Biochemist: The target is a bacterial DUF3303 domain-containing protein.

Target sequence: MRKIKLLWDFRGEDAKETAKHHTIHLKEFAQIENLSFHEIDIQEKNPMLFSAFITIDEKDMKTFRDALKPHRGELAD

Starting nanobody sequence: QLQLVESGGGLVQAGGSMRLSCAASRNTYFPGAGWHRQAPGKQRELVAKIVRGKIDYADSVKGRFTISRDNTKNTVYLQMNSLKVEDTAVYYCAAREFISGTLYWGQGTQVTVSS

In silico complex, binder last:
Amino acid sequence: MRKIKLLWDFRGEDAKETAKHHTIHLKEFAQIENLSFHEIDIQEKNPMLFSAFITIDEKDMKTFRDALKPHRGELAD
Amino acid sequence: QLQLVESGGGLVQAGGSMRLSCAASRNTYFPGAGWHRQAPGKQRELVAKIVRGKIDYADSVKGRFTISRDNTKNTVYLQMNSLKVEDTAVYYCAAREFISGTLYWGQGTQVTVSS
């Protein structure tokens, strides 16, 4: 089964903190919906650009995408 | 910038086989991808597509061509068997990005089937 990384990008001075808050939302969503995930974390491109992400199985992509409206998706390992 | 790059084309004798590859320059997730071709003087036509495991083929290639995907390399293949002179065309890879719906095309690779 392919794994998909869904990402939300945040820019500006508050990017890191905004990304962290988003990961809390992602964890709460997965818990409430009884959905599995592989990883939730943030990643930094530079001090003014952070992403929050969740790595999931491709079978669950529509559920996460439609409910959470990610900015982009990547094929994960 | 995101690009699709086709490879594997060339000259082959009728009855032969050839495998085309399409690789994305970035790790972008594409729910689906496909192959199109354009013969001289003809319109571009769909050859094969794979969308989240569902596969469709043009009638003219069913049983001879196989589309597949490598989940680890973000790469799509077209295995072409029992090639005919009529399969001569430029073959294009296409993929649709799942958030924006943007359709990306490769630059094409020439396949020439000689009798």
């Amino acid at each position: 089964m392919r794994k998909i990384k869904l990402l939300w990008d945040f820019r500006g001075e508050d990017a890191k903190e905004t990304a962290k808050h988003h990961t809390i939302h992602l964890k709460e969503f997965a818990q409430i919906e009884n959905l599995s995930f592989h990883e939730i974390d943030i990643q930094e491109k530079n001090p003014m650009l952070f992403s929050a992400f969740i790595t999931i199985d491709e079978k669950d992509m529509k559920t996460f995408r439609d409910a959470l409206k990610p900015h982009r998706g990547e094929l994960a390992d | 910038q995101l690009q699709l790059v086709e490879s594997g084309g060339g000259l082959v004798q009728a009855g032969g086989s050839m495998r085309l590859s399409c690789a994305a320059s970035r790790n972008t997730y594409f729910p689906g991808a496909g192959w199109h071709r354009q013969a001289p003087g003809k319109q571009r036509e769909l050859v094969a597509k794979i969308v989240r495991g569902k596969i469709d083929y043009a009638d003219s290639v069913k049983g001879r061509f196989t589309i597949s995907r490598d989940n680890t390399k973000n790469t799509v293949y077209l295995q072409m068997n029992s090639l005919k002179v009529e399969d001569t065309a430029v073959y294009y890879c296409a993929a649709r990005e799942f958030i924006s719906g943007t359709l990306y095309w490769g630059q094409g690779t020439q396949v020439t089937v000689s009798s």

Structural biologist: All the structures and outcomes here are computed predictions, with no experimental check.

Biochemist: Numbering each chain sequentially, what does Y to N at position 29 of the binder do?

Structural biologist: Y29, in CDR1, lies against target I4, E58, M61, G73 and E74. It hydrogen-bonds to E58, and its backbone pairs with that of G73. The substitution is predicted to be very harmful, so the parent sequence stays. No reliable complex emerges, probably because asparagine cannot match the ring's packing or its reach toward E58.

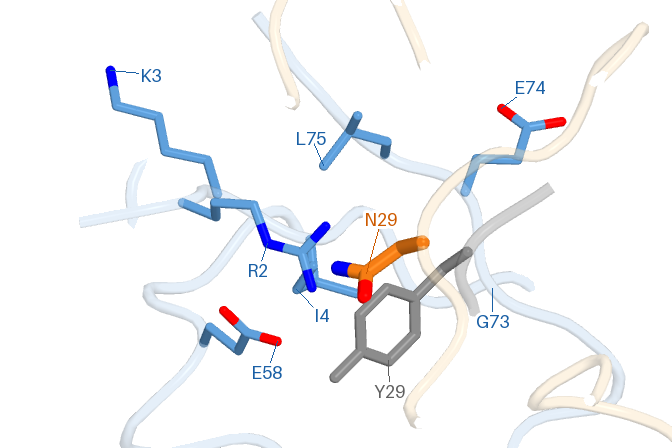
N replaces Y at position 29, overlaid on the parent pose, with the old side chain gray, the new one orange and target residues, including I4, E58 and G73, blue. Only one of the repeated predictions is pictured each time, with dashes for its possible hydrogen bonds; a bond that most other predictions lack is treated as absent in the text.

Biochemist: What about R to S at position 52, in CDR2?

Structural biologist: R52 holds its positive charge near the target's positive K62. Serine is predicted to be harmless, but is not kept. It makes no lasting target contact, and binder I99 leaves target H71. Removing the charge alone apparently achieves little.

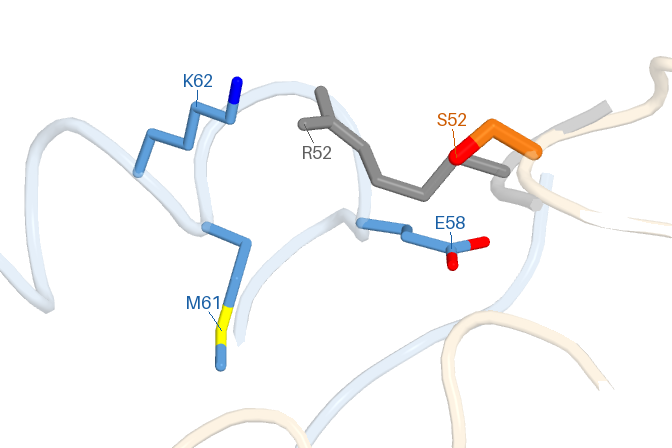
R to S at position 52, with target E58, M61 and K62.

Biochemist: And A to T at position 33?

Structural biologist: This CDR1 alanine has no steady contact with the target. The change is predicted to be helpful, and the variant becomes the parent sequence. Threonine makes no steady contact either, so the interface does not explain the gain.

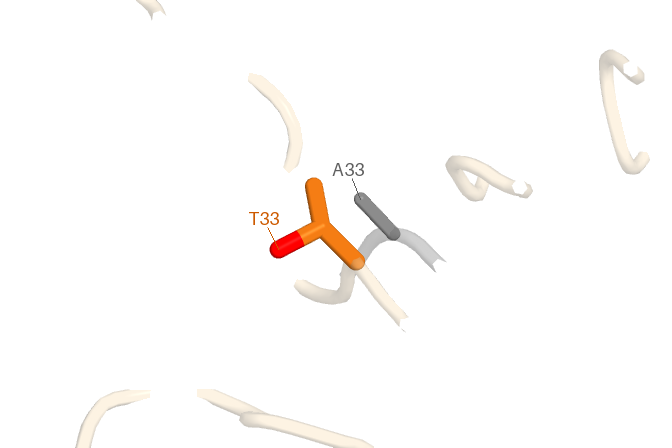
A to T at position 33, with no target residue close enough to draw.

Biochemist: How does E to D at position 97 fare?

Structural biologist: E97 sits in CDR3 without engaging the target. Aspartate is predicted to be very helpful and is carried forward. It also forms no lasting contact, while binder I99 loses its packing against target H71 and R72. That does not account for the benefit, though the shorter acid might favor a better loop shape.

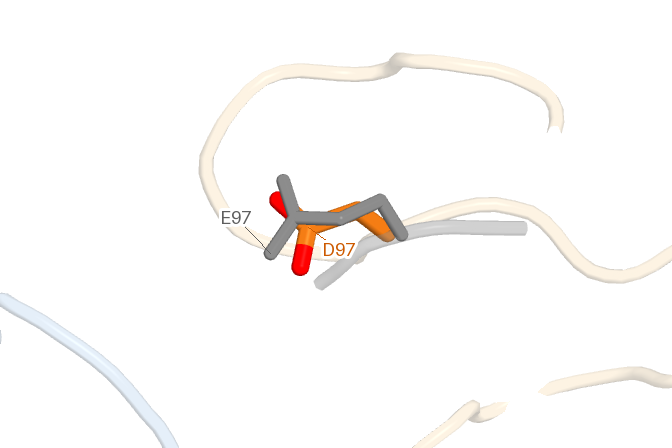
E to D at position 97, with no target residue in drawing range.

Biochemist: What happens with F to W at position 98?

Structural biologist: F98, in CDR3, nestles among target L6, M61, R65, R72 and G73, and its backbone hydrogen-bonds to R65. Tryptophan is predicted to be very harmful. It keeps the hydrogen bond and most neighbors, trading R72 for target P70, while binder I99 shifts from R65 to R72. The larger ring may fit poorly despite touching much the same surface.

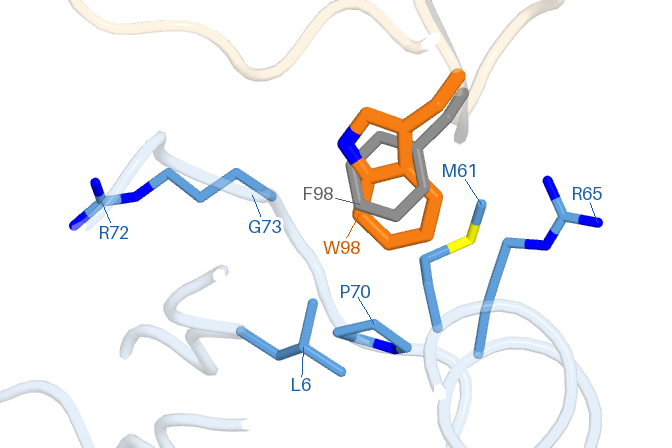
F to W at position 98, with target L6, M61, R65, P70, R72 and G73.

Biochemist: And F to I at position 98?

Structural biologist: This removes the same ring from the patch around target L6 and M61. It is predicted to be severely harmful, leaving no dependable binding arrangement. Hydrophobicity alone seems insufficient, since a short, branched side chain cannot reproduce a flat aromatic face.

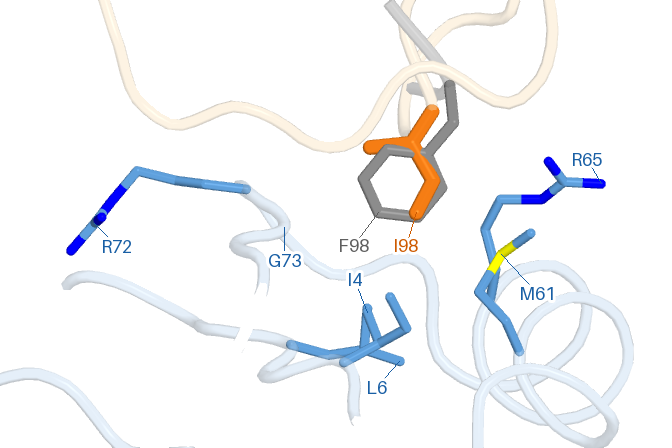
F to I at position 98, with target residues including L6, M61 and R65.

Biochemist: What does R to K at position 52 do?

Structural biologist: The parent's arginine is still close to target K62. Lysine is predicted to be harmless and is not adopted. It leaves a positive charge beside K62, which may be why little changes, although binder I99 loses contact with target R65.

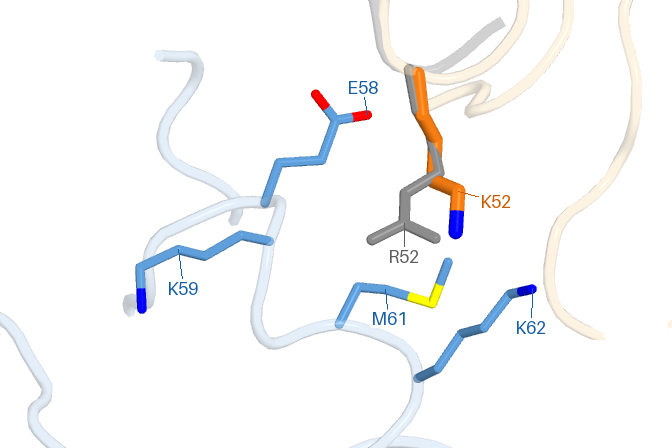
R to K at position 52, with target E58, K59, M61 and K62.

Biochemist: Suppose a variant combines R to Y at position 52, G to E at position 53, R to D at position 96 and S to K at position 100?

Structural biologist: R52 neighbors target K62, while G53 in CDR2 and R96 and S100 in CDR3 have no steady target partners. The combination is predicted to be helpful and becomes the parent sequence.

Y52 now rests against target E58, M61 and K62, E53 grazes target M1, and D96 and K100 make no lasting contact. Binder N71 gains a hydrogen bond to target R2, and binder I99 returns to target H71 and R72, leaving R65. Replacing charge repulsion with aromatic packing is a plausible reason, but no single substitution can take the credit.

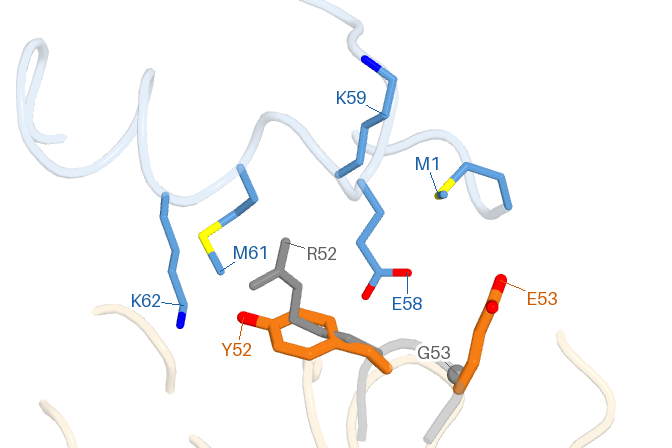
R to Y at position 52 and G to E at position 53, with target M1, E58, K59, M61 and K62.

Biochemist: What about P to V at position 31?

Structural biologist: P31, in CDR1, leans on target M61. Valine is predicted to be harmless, though proline stays. V31 only brushes target R2, E58 and M61. Binder I99 picks up target L6, M61 and R65, while binder F98 loses target L6 and R72, and binder Y52 loses target K62. These shifts may roughly cancel.

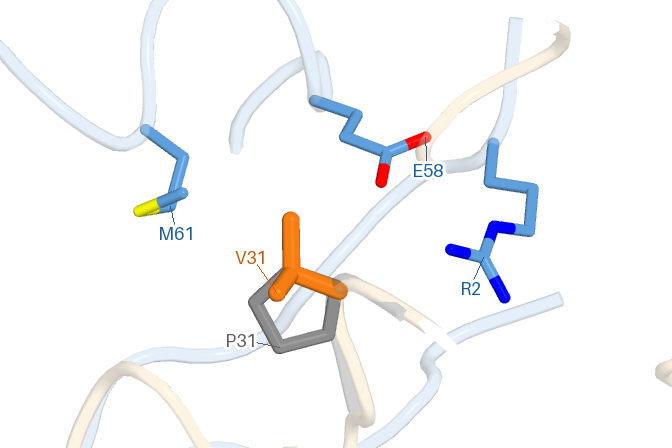
P to V at position 31, with target R2, E58 and M61.

Biochemist: And P to G at position 31?

Structural biologist: Here the proline touching target M61 gives way to a residue with no side chain. That is predicted to be very harmful, and the binder cannot be placed with confidence. Proline and valine both restrict the backbone and offer nonpolar surface, so glycine may leave the loop too loose or too bare.

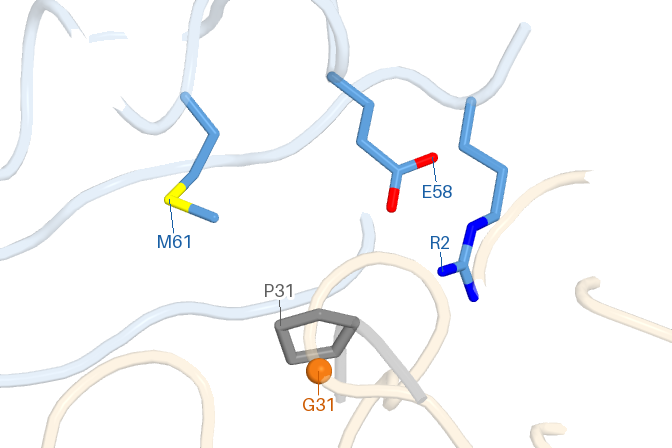
P to G at position 31, overlaid on the parent pose, with target R2, E58 and M61.

Biochemist: How about T to M at position 33?

Structural biologist: T33 has no stable target partner. Methionine is predicted to be harmless and is not retained. It finds no partner either, and binder Y29 and R69 stop packing against target R2. The position appears to have room for a longer side chain.

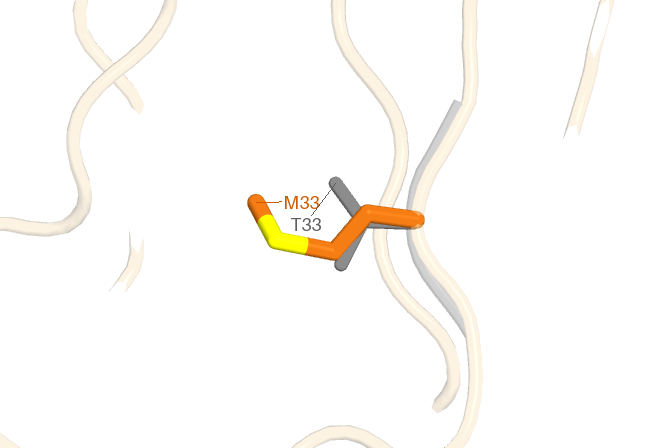
T to M at position 33, with no target residue near enough to show.

Biochemist: What comes of T to K at position 28, Y to Q at position 29, P to I at position 31 and F to D at position 98 together?

Structural biologist: T28 skims target G73, E74 and L75. Y29, P31 and F98 all meet target M61, with Y29 also bonded to target E58. This variant is predicted to be highly harmful and yields no credible complex. Swapping both aromatic rings for polar groups probably strips the interface of its core, though the individual effects cannot be separated.

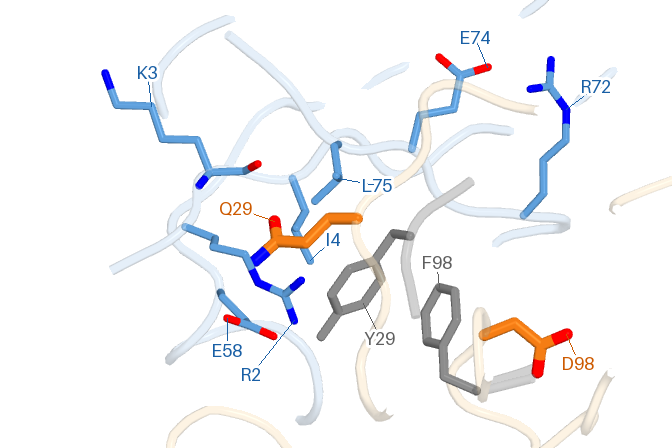
Y to Q at position 29 and F to D at position 98, overlaid on the parent pose, with target residues including I4, E58 and R72.

Biochemist: What about Y to W at position 29?

Structural biologist: In this parent, Y29 touches target R2, I4, E58, M61, G73 and E74. Tryptophan is predicted to be very harmful, with no trustworthy placement of the binder. Being aromatic is apparently not enough: tryptophan is bulkier and lacks the hydroxyl suited to E58.

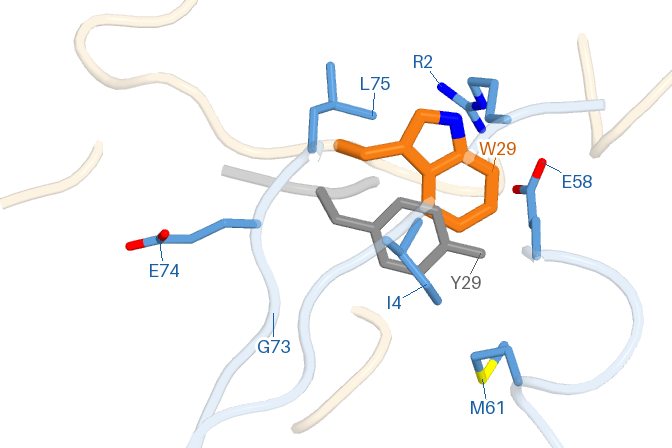
Y to W at position 29, overlaid on the parent pose, with target residues including I4, E58 and M61.

Biochemist: And Y to R at position 29?

Structural biologist: The tyrosine's target neighbors include the acids E58 and E74 and the basic R2. Arginine is predicted to be strongly harmful. No convincing complex forms, suggesting that any attraction to those acids cannot replace the ring's fit against target I4 and M61.

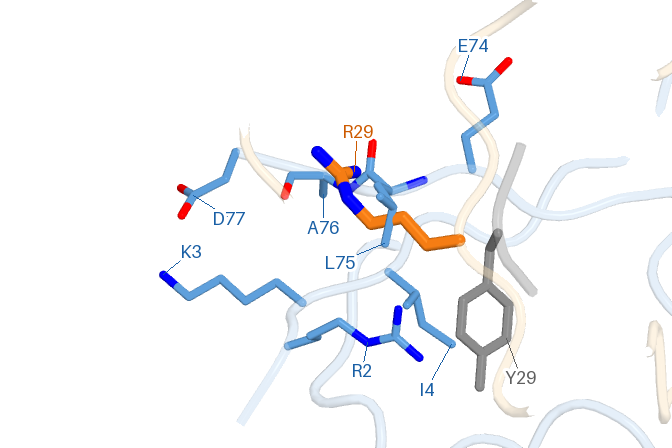
Y to R at position 29, overlaid on the parent pose, with target residues including R2, I4 and E74.

Biochemist: What does Y to N at position 29 do in the current parent sequence?

Structural biologist: Y29 still has its packing and its hydrogen bonds to target E58 and G73. Again asparagine is predicted to be very harmful, and the binding geometry is uncertain. The substitutions gained elsewhere do not seem to make the tyrosine dispensable.

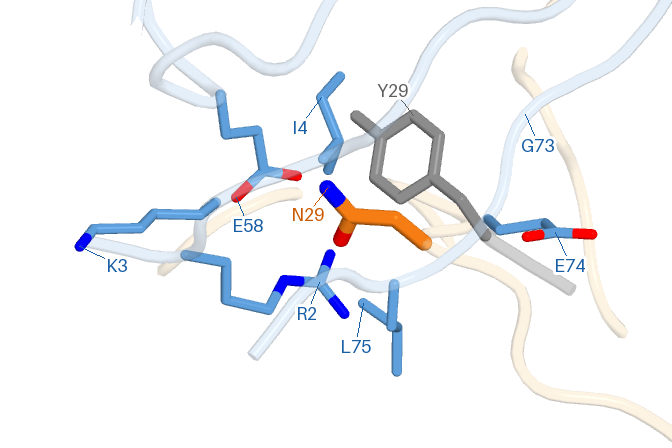
Y to N at position 29, overlaid on the parent pose, with target residues including R2, I4 and E58.

Biochemist: Consider N to Y at position 27, Y to F at position 29, F to Y at position 30 and Y to T at position 52. What follows?

Structural biologist: N27 touches target E74 and pairs its backbone with that of target L75, while the F30 backbone hydrogen-bonds to target R2. Y29 and Y52 both contact target E58 and M61. Together the substitutions are predicted to be very harmful, giving no well-defined complex. Losing the Y29 hydroxyl or the Y52 ring could matter, but this variant isolates neither.

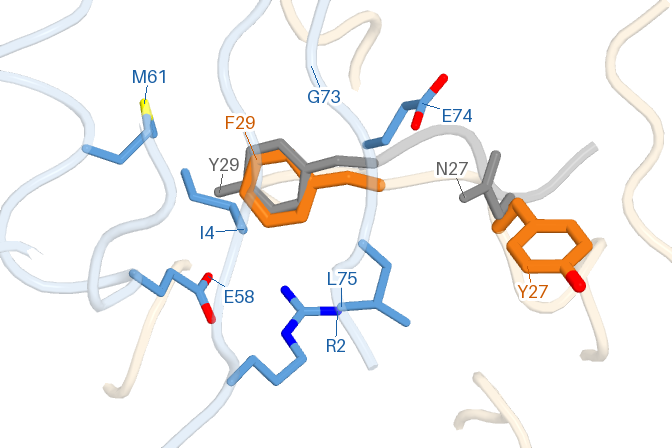
Y to F at position 29 and N to Y at position 27, with target residues including E58, E74 and L75.

Biochemist: How does D to E at position 97 fare?

Structural biologist: D97 makes no steady target contact. Restoring glutamate is predicted to be harmful, so aspartate stays. E97 does not engage the target either, but binder N71 loses its hydrogen bond to target R2, and binder F98 gains target P70. The preference for aspartate holds in both backgrounds and is presumably indirect.

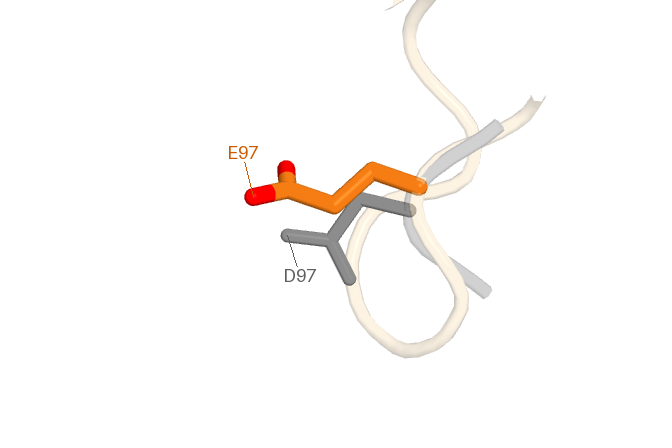
D to E at position 97, with no target residue close enough to draw.

Biochemist: And Y to W at position 29, Y to K at position 52, F to Y at position 98 and I to M at position 99?

Structural biologist: The parent's Y29, Y52 and F98 gather around target M61, and I99 lies along target P70, H71 and R72. The set is predicted to be severely harmful, with no reliable bound structure. W29 is very damaging alone and could suffice, so this says little about the other substitutions.

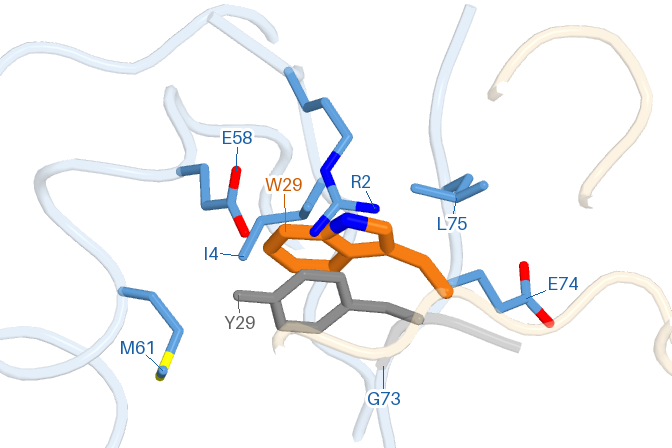
Y to W at position 29, overlaid on the parent pose, with target residues including E58, M61 and G73.

Biochemist: Which design ranks highest overall?

Structural biologist: It is the parent sequence carrying T33, Y52, E53, D96, D97 and K100. It is predicted to be far better than the start, and its interface is modelled with confidence.

Its sequence is: QLQLVESGGGLVQAGGSMRLSCAASRNTYFPGTGWHRQAPGKQRELVAKIVYEKIDYADSVKGRFTISRDNTKNTVYLQMNSLKVEDTAVYYCAADDFIKGTLYWGQGTQVTVSS

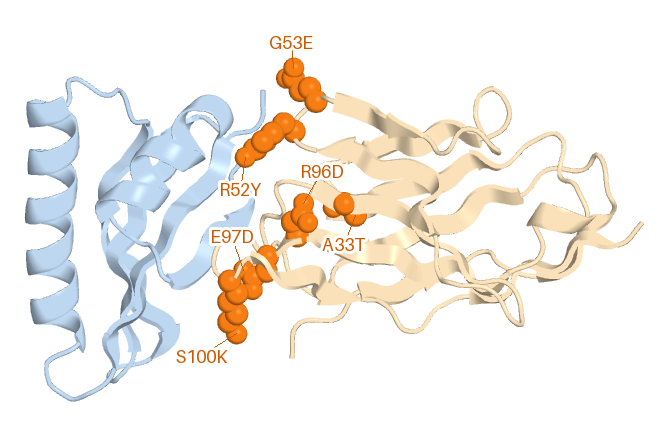
The whole final complex, with the target pale blue, the binder pale orange and side chains that differ from the start as orange spheres.

Biochemist: So what does this target want from a binder?

Structural biologist: The predictions favor closely fitted aromatic rings around target M61 and its nonpolar neighbors I4 and L6. At binder position 29 they favor tyrosine, which combines packing with a hydrogen bond to target E58. At position 98 they favor phenylalanine. Tyrosine at position 52 extends the packing to target K62, although its benefit appears only alongside E53, D96 and K100.

Around that core, the backbone of binder N27, Y29 and F30 hydrogen-bonds to target L75, G73 and R2, respectively. Binder I99 covers target P70 through R72, and in the framework, N71 bonds to target R2 and N74 rests on target L75. Residues without steady contacts matter too: the predictions prefer aspartate to glutamate at position 97, and threonine to alanine at position 33, where methionine is also tolerated.

They favor keeping proline or valine at position 31 and avoiding glycine there. Above all, they argue against asparagine, arginine or tryptophan at position 29, and against isoleucine or tryptophan at position 98. At these two positions, the particular shape and chemistry of the ring seem to count for more than bulk or hydrophobicity alone.